Researcher: The target is a bacterial cytotoxin, or possibly one domain of it.

Its sequence is: MLEFAFTRSFQKSLKRLHSHEKVAIQREVDSFMLAMDVRQVPTGFGLKKLGSDLWEFRADLPIRVLFQWDKRTITFLFVGNHNEVQRFLKHYQ

The starting antibody Fv is: VH: QVQLVQSGAEVKKPGASVKVSCKASGYTFTSGAINWVRQAPGQGLEWMGWIRPYTGDTDYAQKVQGRVTMTADTSTSTAYMDLRSLRSDDTAVYYCARVQLRYGRVRVDVWGQGTTVTVSS VL: DIVMTQTPLSLSVTPGQPASISCKSSQSLEEGDVIAQLYWYLQKPGQPPQLLIYEVSNRFSGVPDRFSGSGSGTDFTLKISRVEAEDVGIYYCMQKFDLRLTFGQGTKVEIK

Computed backbone of the complex, before any changes:
């Protein structure tokens, strides 16, 4: 069973989204957690590995969800558009 | 509406077993875990373990490890907790509680009404 | 094992006055920027526990804004700005770590 963790950066970036984007992203994160929790790699999420334990997926919007996946733990780090994610990654080591 | 409805009160003798049921409705039973928590008279809450209905995976608290079995029947949306070799200090109200995977968060948010189990000689 | 310690264990409050409950963990519930899995429950007489606060400071749906949570590291607090008769019961903090749950001992809140 996977453990899901959330960062303050994720919470803050989620709160900045417009209302309709926030609802859509929350729904996509819920669907992603359910799929990962049953060990089925989600299709249609645009899942992309960015580093050794760093990943992103795309919802139906041009918004990306950045997470760290280390063994049995998925930690949600940030949500934003391409430029915002790239900016976040510059400070993330 | 989301509900967890538990089986009725039980009176048992030391050495017996008890099996408590927890029927879920109003949500997708396989979408999260069911936790079992007990409360002895006048005492606080004590976690016993969880089950994932989809996979059948379990984890148990050390105090009850070896005496407890948690199962789930996805066709009836019902979780079960079977506690064996009962002792008088197993007298408690037994609760089931749902893990919610919603709104980008994981929360333990809905509890069953509780099942009183009395173990006396 | 993480131990959760609540203080006080009992609290008698005049209606309309504030109440504050402390919860301390034996280990930090935070690592870096990760939000602590720290929860507050109210158990009214004869009822199962009900969720008040999740992830330190977030009020659950339908919970009045007189309830607030705060804290970090090992020290967490639940505040009730104005205690009402319906707030009577036992308050528990709870933490989730490695999918295991641990509760504080409970704080009984009564009306004077």
């Amino acid at each position: 069973m996977l453990e899901f963790a959330f960062t303050r950066s994720f919470q803050k970036s989620l709160k900045r989204l417009h209302s309709h984007e926030k609802v859509a992203i929350q729904r996509e994160v819920d669907s992603f957690m359910l799929a990962m929790d049953v060990r089925q790699v989600p299709t249609g999420f645009g899942l992309k590995k960015l580093g050794s334990d760093l990943w992103e997926f795309r919802a139906d919007l041009p918004i990306r969800v950045l997470f760290q996946w280390d063994k049995r733990t998925i930690t949600f780090l940030f949500v934003g558009n391409h430029n915002e994610v790239q900016r976040f990654l510059k400070h993330y080591q | 509406q989301v509900q967890l409805v538990q089986s009725g009160a039980e009176v048992k003798k030391p050495g017996a077993s008890v099996k408590v049921s927890c029927k879920a409705s109003g949500y997708t039973f396989t979408s999260g875990a069911i936790n079992w928590v007990r409360q002895a008279p006048g005492q606080g809450l004590e976690w016993m373990g969880w089950i994932r209905p989809y996979t059948g995976d379990t984890d148990y608290a050390q105090k009850v490890q070896g005496r407890v079995t948690m199962t789930a029947d996805t066709s009836t949306s019902t979780a079960y907790m079977d506690l064996r070799s009962l002792r008088s200090d197993d007298t408690a109200v037994y609760y089931c509680a749902r893990v919610q995977l919603r709104y980008g968060r994981v929360r333990v948010d809905v509890w069953g009404q509780g099942t009183t189990v009395t173990v006396s000689s | 094992d993480i131990v959760m310690t609540q203080t006080p264990l009992s609290l008698s409050v005049t209606p309309g006055q504030p109440a504050s409950i402390s919860c301390k963990s034996s280990q930090s519930l935070e690592e870096g920027d990760v939000i602590a899995q720290l929860y507050w429950y109210l158990q009214k007489p004869g009822q199962p526990p009900q969720l008040l606060i999740y992830e330190v400071s977030n009020r659950f749906s339908g919970v009045p804004d007189r309830f607030s949570g705060s804290g970090s590291g090992t020290d967490f607090t639940l505040k009730i700005s104005r205690v009402e008769a319906e707030d009577v019961g036992i308050y528990y903090c709870m933490q989730k770590f490695d999918l295991r749950l641990t509760f504080g001992q409970g704080t009984k809140v009564e009306i004077k």

Where does it sit?

Modeller: Along the target's N-terminal strand and the helices that follow. Every structure and outcome here is a computational prediction, not an assay result. Numbering is sequential along each chain. Binder residues carry VH or VL; unlabelled residues are the target's. The parent sequence is the best design so far.

Researcher: What is your verdict on the first trial, VH Leu101Tyr + VL Ile35Val + VL Asp98Arg?

Modeller: Favourable; predicted binding goes up, and this becomes the parent sequence. VH Leu101 only grazes Asp30 and Asp37, whereas tyrosine packs against Phe6 and Met33 and makes a backbone hydrogen bond to Gln26. VL Val35 touches fewer residues than isoleucine but keeps the backbone pairing with Phe6. VL Arg98 removes a negative charge beside Glu3, plausibly easing repulsion. No single mutation can take the credit.

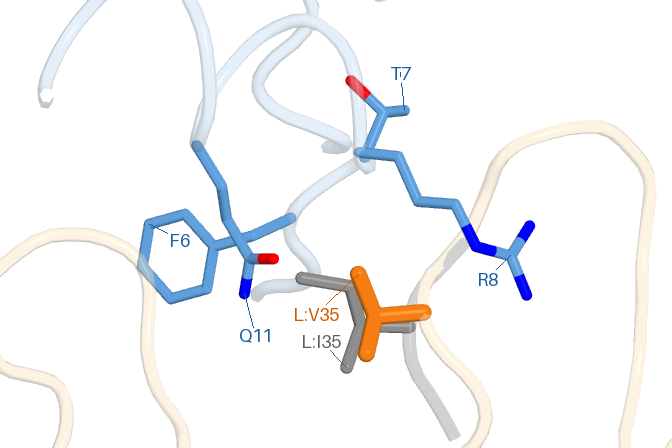
VL Ile35Val, with the old side chain gray, the new one orange, and target Phe6, Thr7, Arg8 and Gln11 blue. These views use one predicted model apiece and draw its polar contacts as dashes; the description keeps to bonds found in a majority of the models.

Researcher: Tag VH Arg105Val as better, worse or a tie.

Modeller: A predicted tie, so the parent sequence stays. Arginine lies against Gln11 and hydrogen-bonds to it, while valine hardly reaches it. That contact appears dispensable.

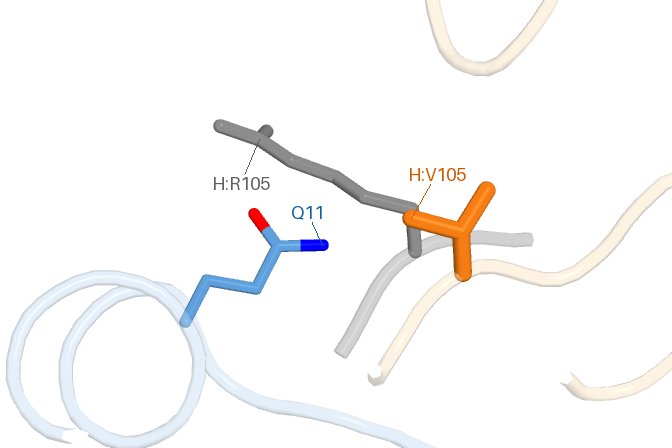
VH Arg105Val beside target Gln11.

Researcher: What does VH Tyr54Trp + VH Val106Trp + VL Glu55Gln do to binding?

Modeller: It greatly weakens predicted binding. In the parent sequence, VH Tyr54 rests on Leu34 and Val38, VH Val106 rests on Phe6, and VL Glu55 hydrogen-bonds to Gln11. The variant cannot be placed reliably, so its contacts are unknown. Two tryptophans may crowd the interface, but no one mutation can be blamed.

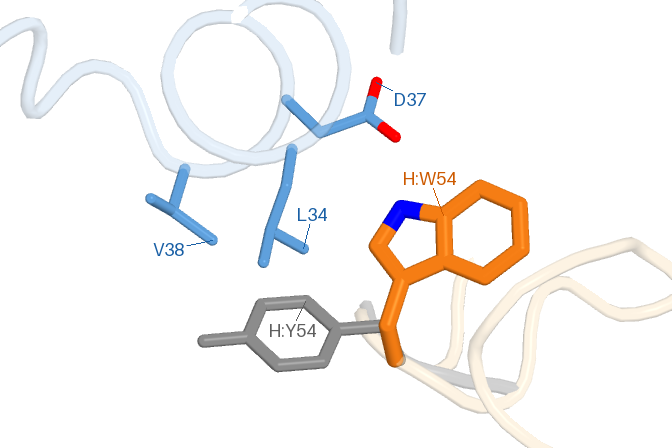
VH Tyr54Trp, with the variant laid onto the earlier design's pose, near target Leu34, Asp37 and Val38.

Researcher: Should I expect VH Thr55Ser to leave binding intact, or change it?

Modeller: Expect a large change for the better; the mutation is carried forward. Threonine only brushes Asp37, while serine sits against it and forms a hydrogen bond. Dropping the methyl group may let the hydroxyl approach the carboxylate. VH Tyr103 also gains contact with Leu14.

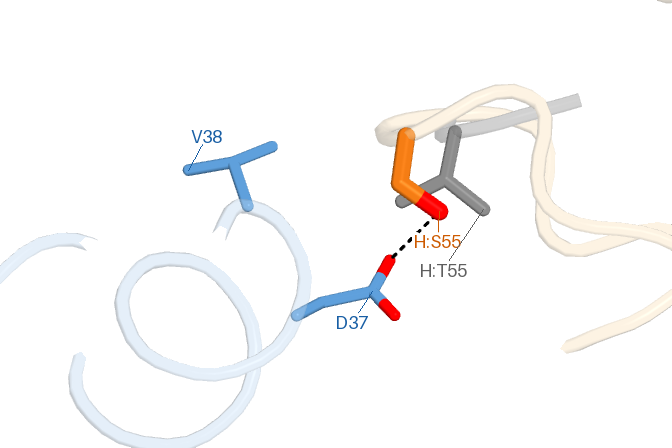
VH Thr55Ser with target Asp37 and Val38.

Researcher: True or false: VH Arg52Leu and the parent sequence bind about equally?

Modeller: False; the variant is predicted to bind worse. Arginine forms a salt bridge with Asp37, hydrogen-bonds to the Leu2 backbone and lies against Phe4. Leucine, shorter and uncharged, merely skims Met1 and Asp37. The bond from VH Ser55 to Asp37 disappears too, suggesting that arginine organises this patch.

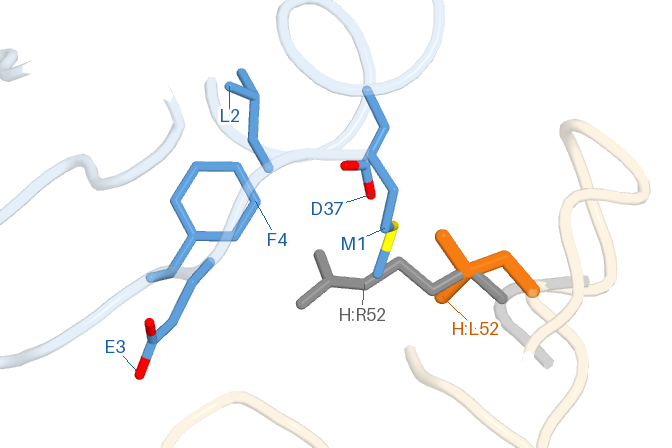
VH Arg52Leu with target Met1 through Phe4 and Asp37.

Researcher: How does VL Leu99Asn compare with the parent sequence?

Modeller: It probably underperforms it. Leucine packs against Glu3, whereas asparagine makes only glancing contact with the target's first three residues. The nonpolar side chain may suit the carbon portion of Glu3 better. Elsewhere, Asp37 trades its hydrogen bond with VH Ser55 for one with VH Tyr101.

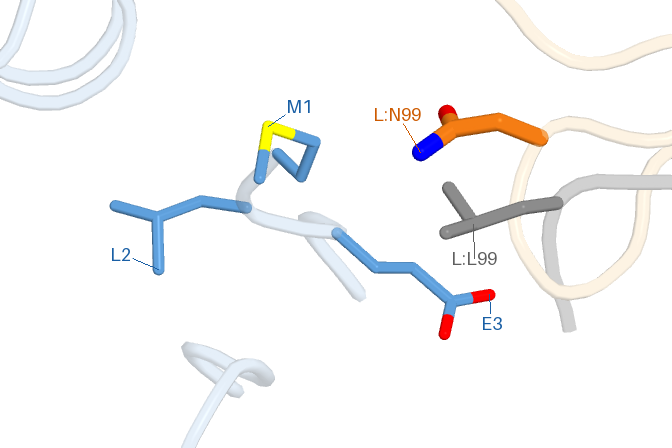
VL Leu99Asn with target Met1, Leu2 and Glu3.

Researcher: What verdict would you give VL Gly32Asp?

Modeller: Unfavourable; predicted binding falls sharply. Glycine scarcely meets Arg8, and aspartate has no stable target contact, so local contacts do not explain the loss. Glycine may permit a loop shape that aspartate disfavours. Farther away, VH Arg52 loses Leu2 and Phe4, and VH Tyr54 loses Leu34.

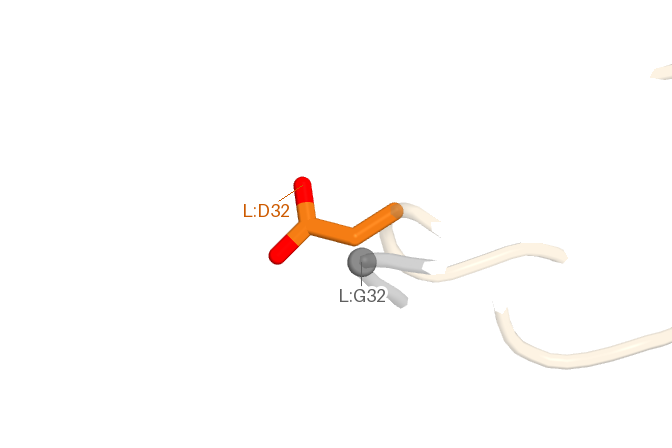
VL Gly32Asp, with no target residue close enough to draw.

Researcher: Better, worse or a tie for VH Tyr54Asp?

Modeller: Far worse in the prediction. The ring covers hydrophobic Leu34 and Val38, while aspartate only grazes Asp37 and Val38. Losing that cover and bringing a negative charge near Asp37 probably both hurt.

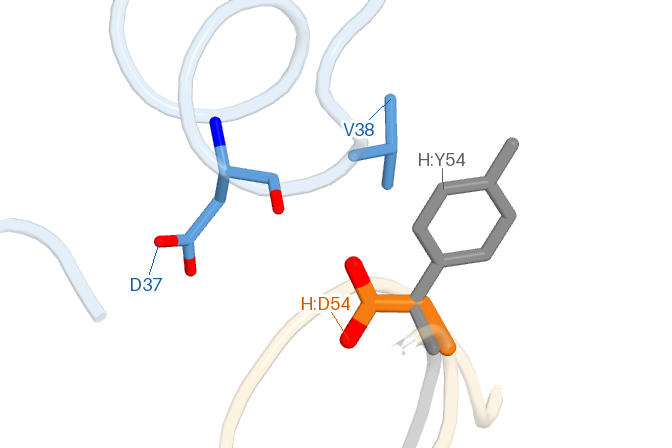
VH Tyr54Asp, with the old binder laid onto the new pose, near target Asp37 and Val38.

Researcher: What does VH Arg52Ile do to binding?

Modeller: It weakens modelled binding. Isoleucine settles against Met1 but cannot replace the salt bridge to Asp37 or the hydrogen bond to Leu2, and VH Ser55 again loses Asp37. As with leucine, hydrophobic bulk seems a poor substitute for these polar links.

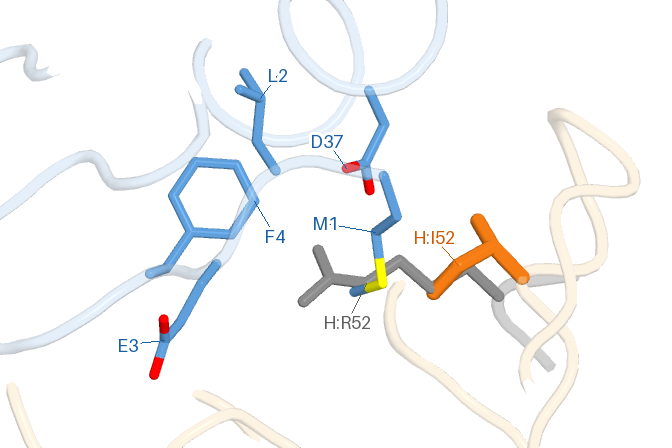
VH Arg52Ile with target Met1 through Phe4 and Asp37.

Researcher: Should VH Tyr54Arg leave binding intact, or change it?

Modeller: Change it, for the worse, by the prediction. Arginine contacts Leu34 and Val38 just as tyrosine does, so the contacts offer no explanation. A flexible, charged side chain may suit this nonpolar surface less well than a ring.

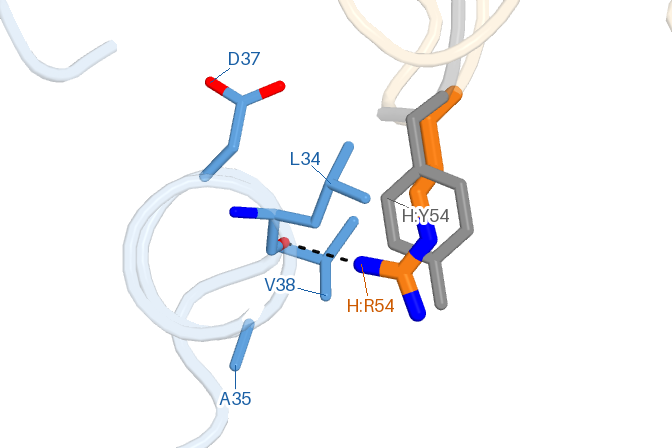
VH Tyr54Arg with target Leu34, Ala35, Asp37 and Val38.

Researcher: Claim: VH Arg105Thr and the parent sequence bind about equally. True or false?

Modeller: False; the variant is predicted to bind better and becomes the parent sequence. Threonine gives up arginine's hydrogen bond to Gln11 and hardly touches it, while VH Ser55 gains contact with Val38, and VL Val34 with Ala5. Similarly shaped valine only ties, so shortening alone is an unlikely cause. The hydroxyl may help indirectly, though the two trials start from different parent sequences.

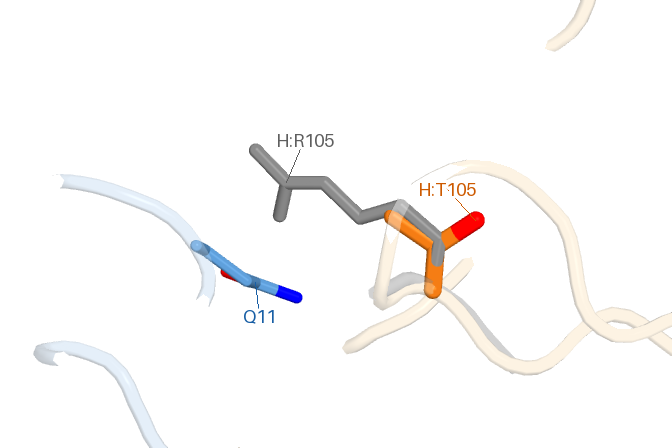
VH Arg105Thr beside target Gln11.

Researcher: Evaluate VH Tyr54Phe against the parent sequence.

Modeller: It probably matches it, and tyrosine stays. Both rings lie on Leu34, which suggests that the ring matters more than the hydroxyl.

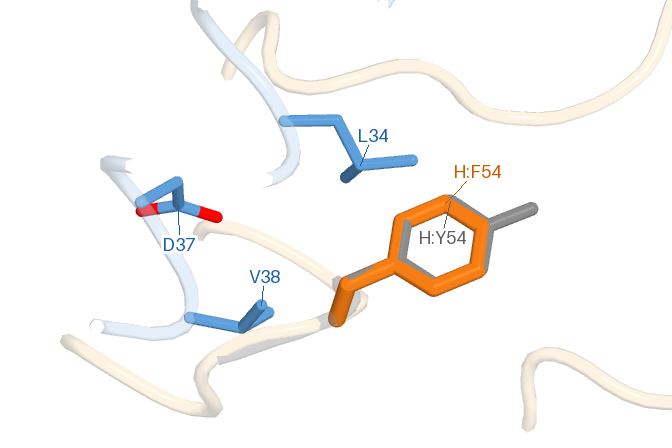
VH Tyr54Phe with target Leu34, Asp37 and Val38.

Researcher: Your verdict on VH Arg102Lys?

Modeller: Neutral; predicted binding is flat, and arginine stays. Both side chains are positive and only brush Gln26, so the interface probably changes little.

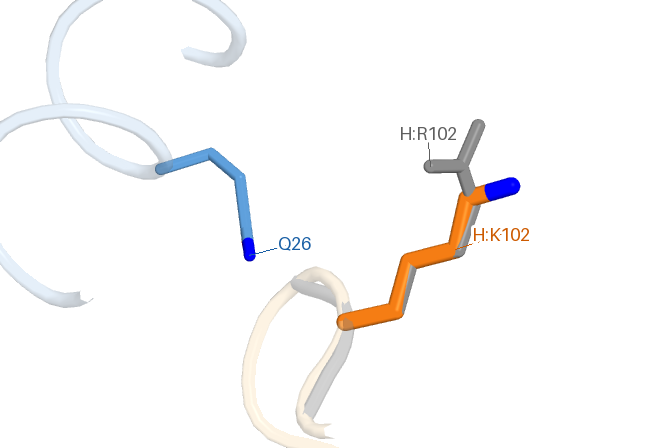
VH Arg102Lys beside target Gln26.

Researcher: Tag VH Gly104Leu: better, worse or tie?

Modeller: Worse, by a large predicted margin. Glycine's backbone hydrogen-bonds to Gln11. Leucine instead contacts Leu14, Gln26 and Val29, with a backbone bond to Asp30. Meanwhile VH Arg52 loses Leu2 and Phe4, and VH Ser31 loses Met33. Making room for the side chain seems to disturb more than the added packing repays.

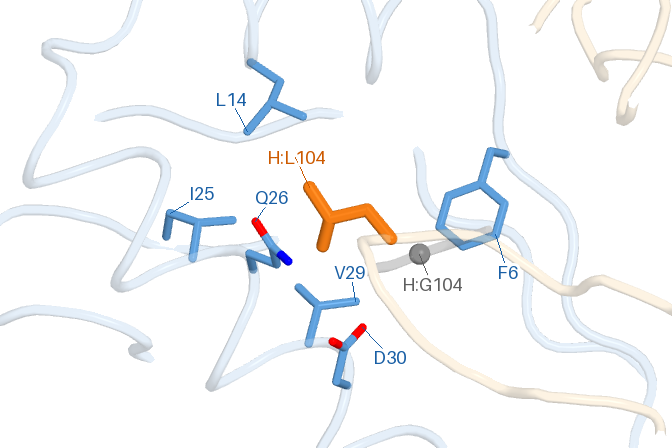
VH Gly104Leu, with the old binder laid onto the new pose, among target Phe6, Leu14, Ile25, Gln26, Val29 and Asp30.

Researcher: What does VH Ser31Arg + VH Arg52Asn + VL Glu55Leu do to binding?

Modeller: It weakens predicted binding, and the pose shifts. VH Arg31 keeps serine's contact with Leu34 but not Met33. VH Asn52 rests on Met1 without arginine's links to Leu2, Phe4 and Asp37. VL Leu55 trades a hydrogen bond to Gln11 for packing against Phe6. The loss fits the other replacements of VH Arg52, but this trial cannot isolate the cause.

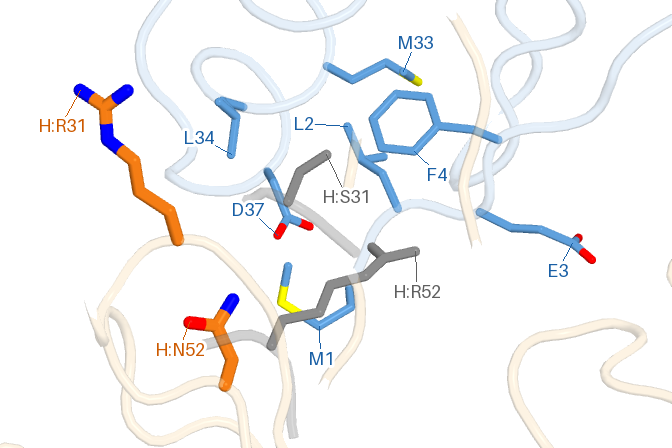
VH Arg52Asn + VH Ser31Arg with target Met1 through Phe4, Met33, Leu34 and Asp37.

Researcher: Which design is best overall?

Modeller: The one carrying VH Thr55Ser + VH Leu101Tyr + VH Arg105Thr + VL Ile35Val + VL Asp98Arg. It is predicted to bind far better than the start, with a confidently modelled interface.

Its sequence is: VH: QVQLVQSGAEVKKPGASVKVSCKASGYTFTSGAINWVRQAPGQGLEWMGWIRPYSGDTDYAQKVQGRVTMTADTSTSTAYMDLRSLRSDDTAVYYCARVQYRYGTVRVDVWGQGTTVTVSS VL: DIVMTQTPLSLSVTPGQPASISCKSSQSLEEGDVVAQLYWYLQKPGQPPQLLIYEVSNRFSGVPDRFSGSGSGTDFTLKISRVEAEDVGIYYCMQKFRLRLTFGQGTKVEIK

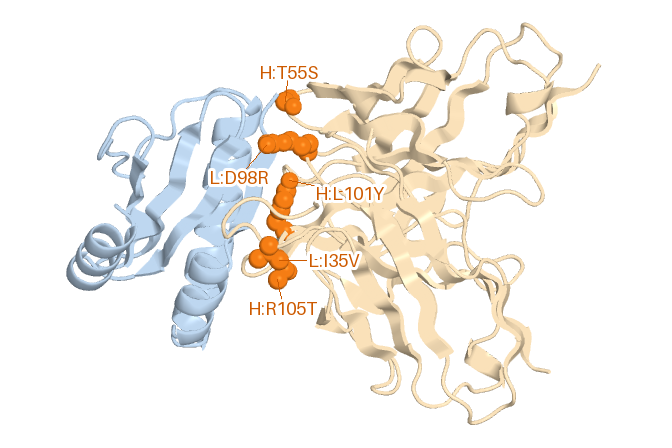
The whole final complex, with the target pale blue, the binder pale orange, and side chains that differ from the start as orange spheres.

Researcher: What does this target want from a binder?

Modeller: The predictions favour polar partners for Asp37: VH Arg52 for a salt bridge and small VH Ser55 for a hydrogen bond. They favour tyrosine or phenylalanine at VH position 54 over Leu34, leucine at VL position 99 against Glu3, and threonine at VH position 105.

In the final model, VH Tyr101 covers Phe4, Phe6 and Met33, VL Val35 pairs with the Phe6 backbone, and VL Arg98 forms a salt bridge with Glu3. VH Tyr103 lies against Leu14, Lys22 and Gln26, and VL Asp33 hydrogen-bonds to Arg8 and Ser9. None of these five is tested alone.

The predictions argue against replacing VH Arg52, putting either charge at VH position 54, or swapping VH Gly104 for leucine or VL Gly32 for aspartate. Even a glycine with little target contact can be worth keeping.